# Mutational analysis of a minibinder against a PIN domain-containing protein

The target is a PIN domain-containing protein from Cyclobacteriaceae.

Target sequence: MKGVVFDTSIWIEYLKGNSEYFSICQELLENGRVWSLELIFAELFQGAKGKREMNLIMDYVSNVPLIDEPLLIIEAGMLSNELNLINEGVGLIDAVIIHSVRKNQLQLWTLDKKIRRVIGYDFLFRS

Starting binder sequence: SAVEEARQFLRQAGEDILKYFAGLDDDYNPDGPASPEEEAEFMRKYEAARANKGEMKEIQRAMFRESRRERRERQ

Computed backbone of the complex, before any changes:
């Protein structure tokens, strides 16, 4: 079983308590399968409404390991150029997510069809 | 153990989400100013995240090994 990265959209649905996503996210978290990125948590903080949400997000920053290898963002920019990801509607933050997941042999859970189309079938988490 | 503590923390965080967003905590006003307790709590969590960066990876790997072991024992 591989580790799983939640993209920002999945984190949002989990933090909203959406029953379609909540139980699976919770199980993955409690089983030590979830990895994340600083950029994903940064997007969550950017959208937070008030200190309670800030505190909830920080709980996960404190308890979910980060992919933080040197040159990761630079490599993602190079990958985006090589695969023409901007032409596919995939921005730099999403390119960092894609590259980080593929390089670390993880899976990505995402609702974004553009990302799903480019990341590669074997790198997609399917619940 | 550290694994059990991390699991319990994540379980409690999930329960807090359900309580907060399922309407069990109707008194919460997100537009209000942070209380001193909320500010202190955030800073404690932030400092812990800064201090324990490497340990978190080890704890998560241990949680994964434990969950795999538990799954095999149930089969």
């Amino acid at each position: 079983m591989k580790g799983v990265v939640f993209d920002t959209s999945i984190w949002i649905e989990y933090l909203k308590g959406n029953s379609e996503y909540f139980s699976i996210c919770q199980e993955l978290l409690e089983n030590g399968r979830v990895w994340s990125l600083e950029l994903i948590f940064a997007e969550l903080f950017q959208g937070a409404k008030g200190k309670r949400e800030m505190n909830l997000i920080m709980d996960y920053v404190s308890n979910v390991p980060l992919i933080d290898e040197p040159l990761l963002i630079i490599e993602a920019g190079m990958l985006s150029n090589e695969l023409n990801l901007i032409n596919e509607g995939v921005g730099l933050i999403d390119a960092v997510i894609i590259h980080s997941v593929r390089k670390n042999q993880l899976q990505l859970w995402t609702l974004d069809k553009k990302i799903r189309r480019v990341i590669g079938y074997d790198f997609l988490f399917r619940s | 153990s550290a694994v059990e503590e991390a699991r319990q923390f994540l379980r409690q965080a999930g329960e807090d989400i359900l309580k907060y967003f399922a309407g069990l905590d109707d008194d919460y006003n997100p537009d209000g100013p942070a209380s001193p307790e909320e500010e202190a709590e955030f800073m404690r969590k932030y400092e812990a995240a800064r201090a324990n960066k490497g340990e978190m990876k080890e704890i998560q790997r241990a949680m994964f090994r434990e969950s795999r072991r538990e799954r095999r024992e149930r089969q």

All structures and binding effects described here are computed predictions, not measurements.

(1) The starting binder is the first template. M63E replaces a helix 2 methionine that rests against target G32. The mutation is predicted to diminish binding and is not kept. The glutamate finds no lasting partner, and binder Q60 loses its hydrogen bond to the target G32 backbone, suggesting that a charged group is a poor substitute for nonpolar packing on this loop.

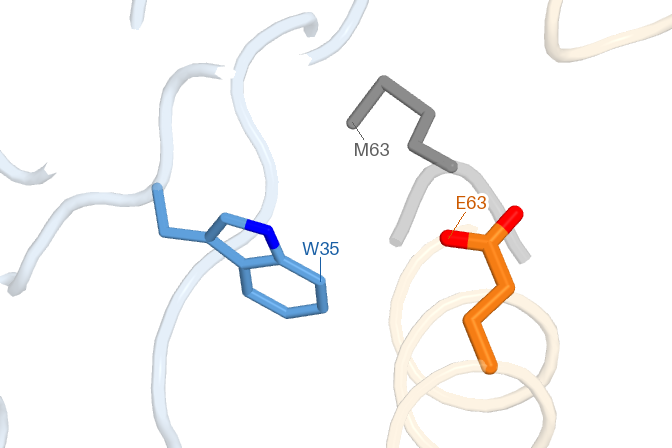
M63E near target W35, with the old side chain in gray, the new one in orange and target residues in blue. Here and below, any dashes link polar atoms that lie close in one sampled model; some don't hold up in repeat predictions, and the text doesn't count them.

(2) In R7S+F42N, binder R7 of helix 1 originally hydrogen-bonds to the target E30 backbone, while F42 of helix 2 lies against target F45, K51, M54, N55 and M58. The pair is predicted to be severely damaging, and the mutant cannot be reliably placed on the target. Shortening the arginine or putting an amide on a largely nonpolar patch could each be responsible.

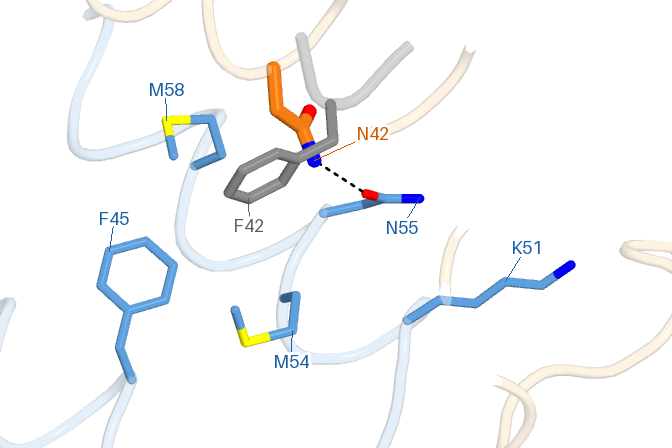
F42N with target F45, K51, M54, N55 and M58.

(3) A49S+M63L alters two helix 2 residues, which touch target S62 and G32 respectively. This mutant is a far poorer predicted binder. Its binding geometry is uncertain, so contacts cannot explain the cost of these modest substitutions or show which matters more.

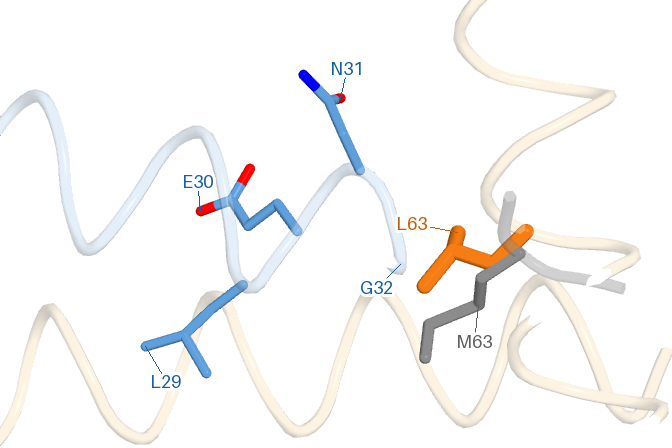
M63L with target L29, E30, N31 and G32.

(4) F9Q removes a helix 1 aromatic ring lying against target D59 and N63. The mutation is predicted to boost binding, and the mutant becomes the template. Glutamine keeps the N63 contact, while binder A13 now reaches target D59. An amide probably suits this polar surface better than a hydrophobic ring does.

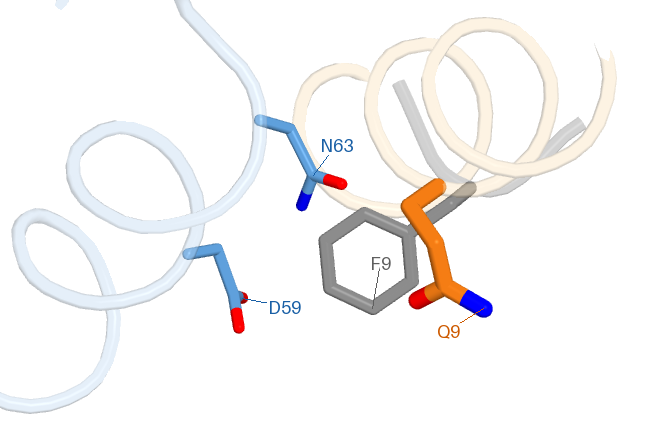
F9Q with target D59 and N63.

(5) R68E reverses the charge of a helix 2 residue with no persistent target contact. It is predicted to be tolerated, without a gain, and the template stands. The glutamate meets target M1, a contact that apparently adds little.

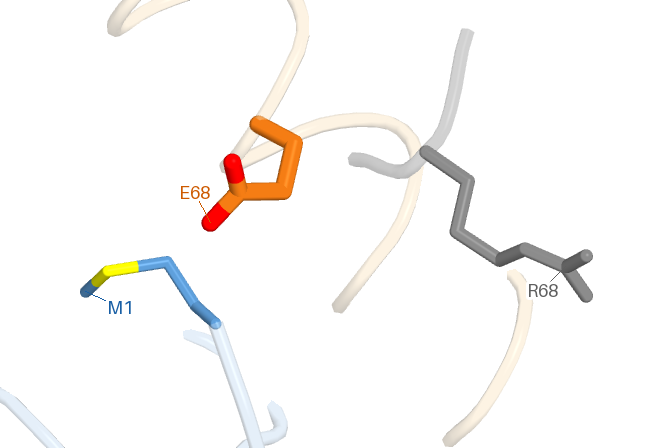
R68E with target M1.

(6) K45L replaces a helix 2 lysine that hydrogen-bonds to target N55, lies along M58 and D59, and forms a salt bridge with D59. Predicted binding is essentially unchanged, and lysine stays. Leucine still touches target M58 and D59, so its nonpolar packing may make up for the lost polar bonds.

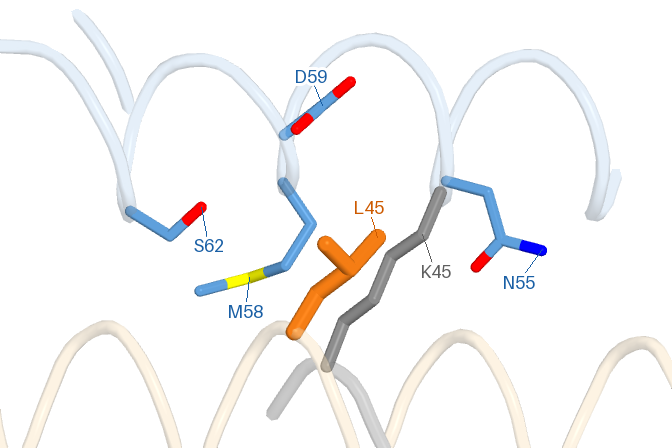
K45L with target N55, M58, D59 and S62.

(7) A13R lengthens a helix 1 residue that sits against target D59 and Y60 and hydrogen-bonds to Y60 through its backbone. The mutant is predicted to bind more weakly. Arginine gains a salt bridge with D59, but the backbone bond disappears and binder Y20 loses its hold on target E53. A small side chain seems to let the helix seat better.

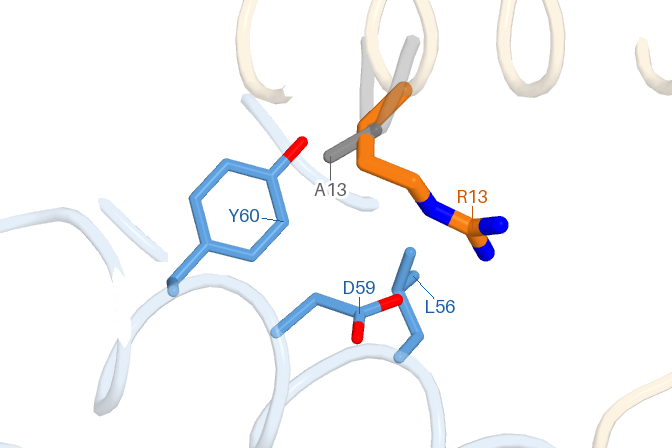
A13R with target L56, D59 and Y60.

(8) R74G removes a side chain near the end of helix 2 that only grazes target M1. The change is predicted to be neutral and is not carried forward. Glycine makes no lasting contact, consistent with a position outside the working interface.

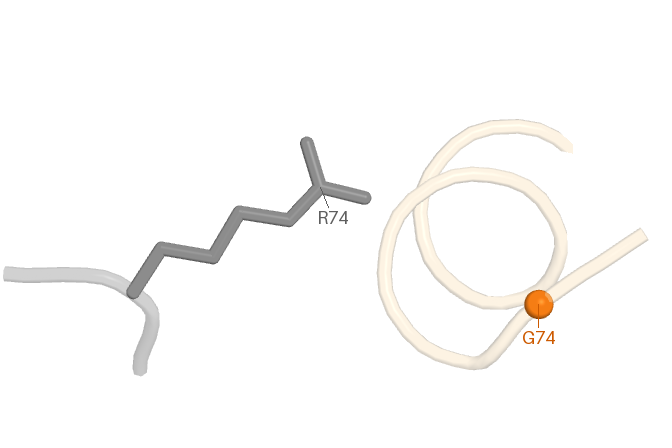
R74G, with no target residue close enough to be drawn.

(9) I17K+K57M changes both helices: binder I17 nestles against target L15 and F22, and binder K57 forms a salt bridge with target D68. Together the mutations are predicted to diminish binding sharply, leaving no dependable model of the complex. A charge among hydrophobic residues and a lost ion pair are both plausible causes, but their effects cannot be separated.

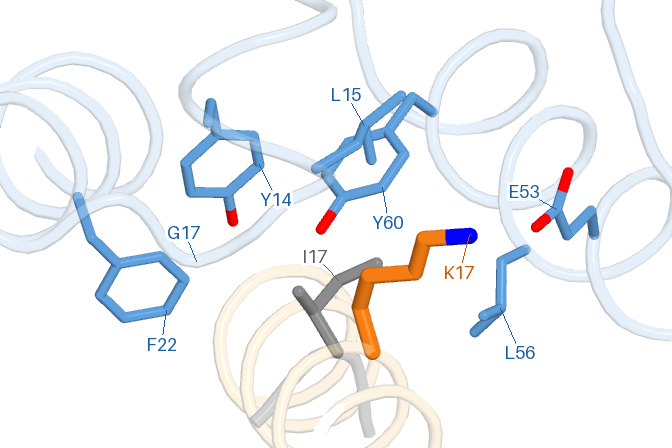
I17K with target Y14, L15, F22, L56 and Y60.

(10) D16N neutralizes a helix 1 aspartate that lies near the like-charged target D59. The result is a poorer predicted binder. The binder shifts, with N16 touching target K49 and hydrogen-bonding to E53, while binder R7 and L10 lose their hydrogen bonds to target E30 and Q26. Relieving an apparent repulsion may thus favor a different, less effective placement.

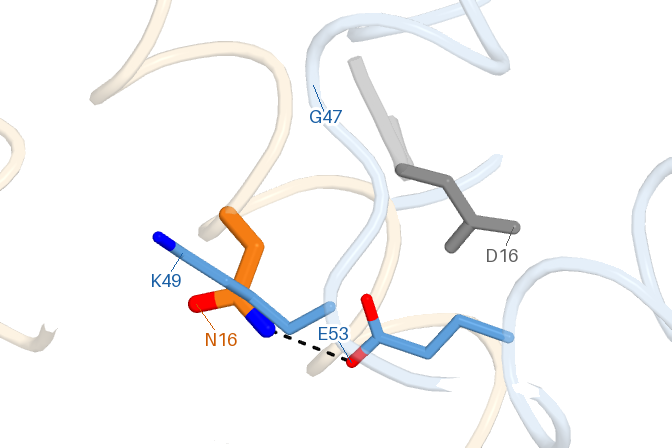
D16N with target G47, K49 and E53.

(11) R7M exchanges the arginine that hydrogen-bonds to the target E30 backbone for a nonpolar residue. This mutation is predicted to be strongly damaging. Methionine touches target E30 and G32 but cannot donate that bond, and distant contacts with target L15, K51 and N55 are lost. The arginine probably helps orient the whole binder, and its loss may also have contributed in mutant 2.

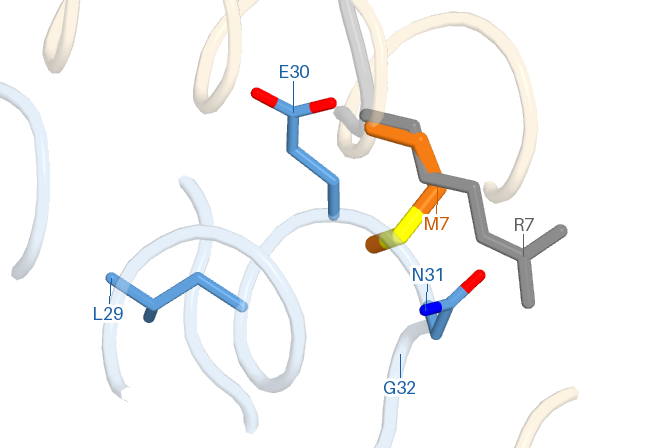
R7M with target L29, E30, N31 and G32.

(12) R11Y+F21Y places two tyrosines in helix 1, where R11 forms a salt bridge with target E30 and F21 leans on target L15 and K16. The mutant is predicted to bind far more weakly, and no convincing bound arrangement emerges. The lost salt bridge, the added hydroxyl at position 21, or both may be to blame.

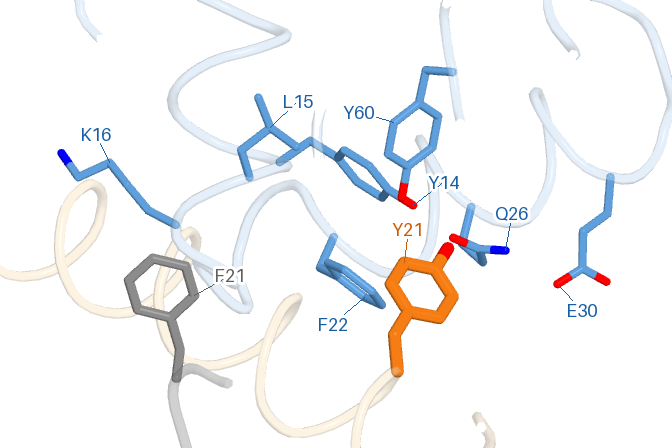
F21Y with target residues including L15, K16 and F22.

(13) F21L+R68E replaces the same ring, beside target L15 and K16, and again reverses the charge of binder R68, which lacks a stable partner. The combination is predicted to be advantageous, and both mutations join F9Q in the template. L21 keeps the K16 contact, E68 just brushes target M1, and the backbone of binder G14 gains a hydrogen bond to target Y60. Since R68E alone is neutral, F21L is the likely source of the gain, perhaps because a smaller side chain lets helix 1 settle.

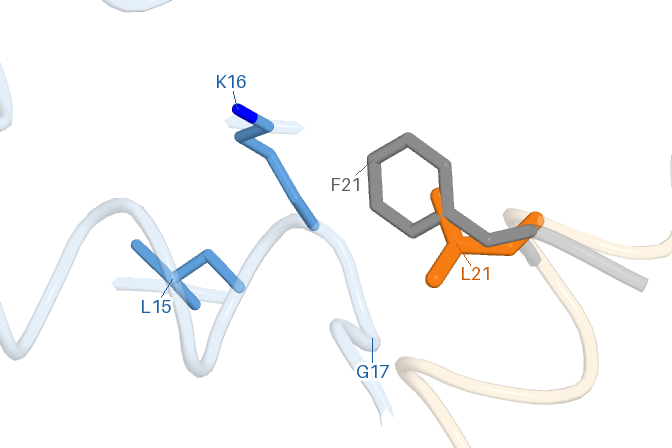
F21L with target L15, K16 and G17.

(14) S67Q extends a helix 2 serine that touches target N31 and hydrogen-bonds to its backbone. Predicted binding stays about level, so serine is retained. Glutamine leaves N31 for a glancing contact with target M1, which suggests that the serine's bond is dispensable.

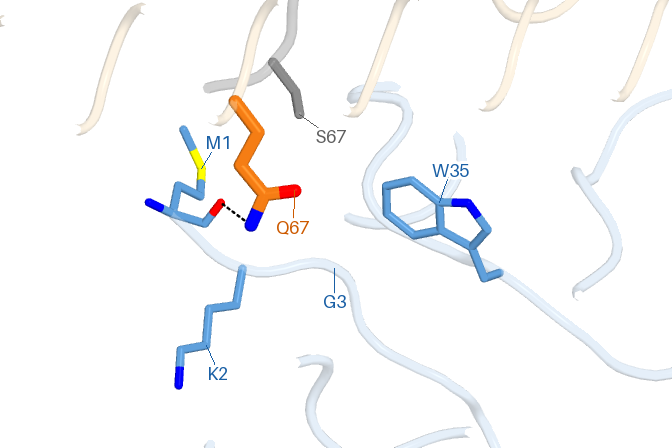
S67Q with target M1, K2, G3 and W35.

(15) K45T shortens the lysine that, in this template, engages target N55, M58, D59 and S62. The mutation is predicted to be tolerated but is not adopted. Threonine keeps only the M58 contact. New interactions elsewhere, including a salt bridge from binder E38 to target K51, may compensate.

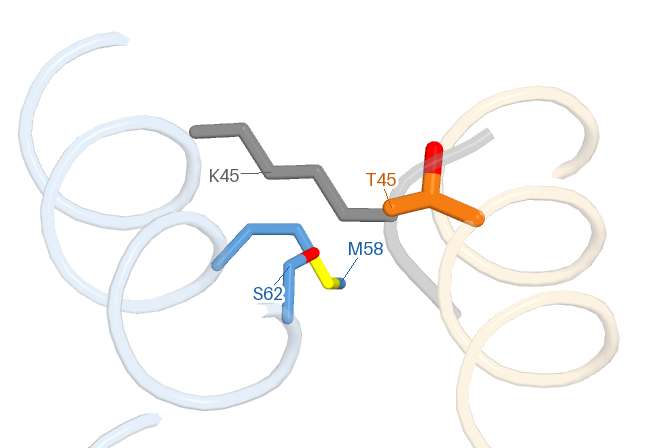
K45T with target M58 and S62.

(16) K45Q puts an amide in place of the same lysine, amid target N55, M58, D59 and S62. It is predicted to diminish binding greatly, and the binder's placement becomes uncertain. Loss of charge alone cannot be the reason, because leucine and threonine are tolerated, and the contacts offer no explanation.

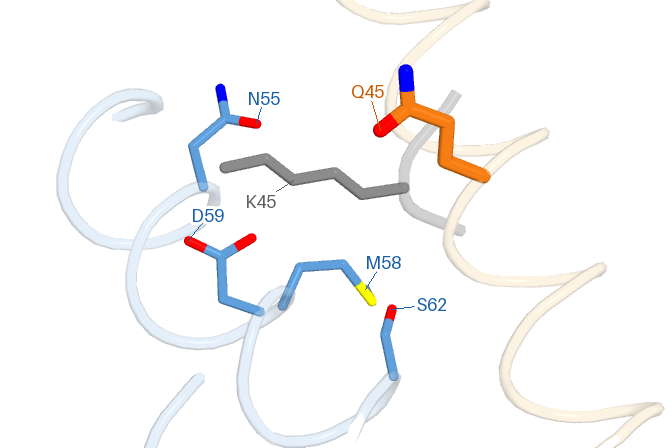
K45Q with target N55, M58, D59 and S62.

(17) F42L trims the helix 2 residue that contacts target F45, K51, M54, N55 and M58. The mutant is predicted to bind far more tightly and becomes the template. Leucine retains M54, N55 and M58, while binder loop residues N29 and G32 gain backbone hydrogen bonds to target R52 and K51. A smaller hydrophobic residue may preserve the essential packing while letting the loop approach, outweighing contacts lost elsewhere.

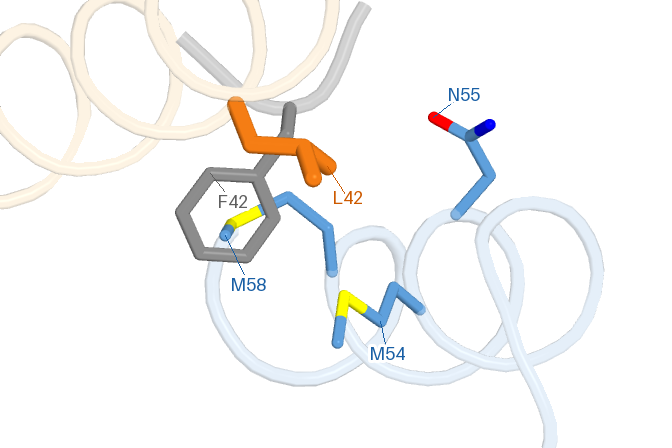
F42L with target M54, N55 and M58.

The best design overall is F9Q+F21L+F42L+R68E, a far better predicted binder than the start, with a confidently modelled interface.

Final binder sequence: SAVEEARQQLRQAGEDILKYLAGLDDDYNPDGPASPEEEAELMRKYEAARANKGEMKEIQRAMFRESERERRERQ

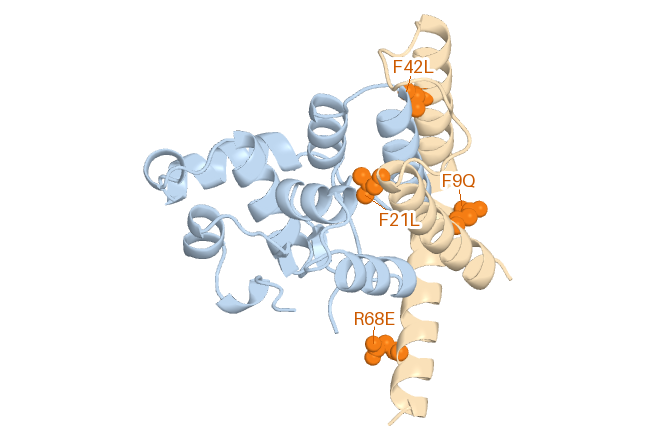
The final complex, with the target in pale blue, the binder in pale orange and the side chains that differ from the start as orange spheres.

The predictions favor a binder that covers the target's hydrophobic patches with moderately sized nonpolar side chains. Binder I17 meets target L15, F22, L56 and Y60, while binder L42 covers target M54 and M58. Leucine is preferred to phenylalanine at position 42 and probably at 21. Binder position 9 favors glutamine over phenylalanine, 13 favors small alanine over arginine, and 63 favors methionine over glutamate.

Polar contacts surround this packing. The best supported is the hydrogen bond from binder R7 to the target E30 backbone. The final model also pairs binder R11 with target E30, binder R50, K53 and K57 with target D68, and the binder loop with target G50 to E53, although none of these is tested alone. Binder positions 67, 68 and 74 tolerate the substitutions tried, and 45 accepts lysine, leucine or threonine. The predictions argue against glutamine at 45, against replacing R7 or neutralizing D16, and against gaining a salt bridge at the expense of neighboring contacts.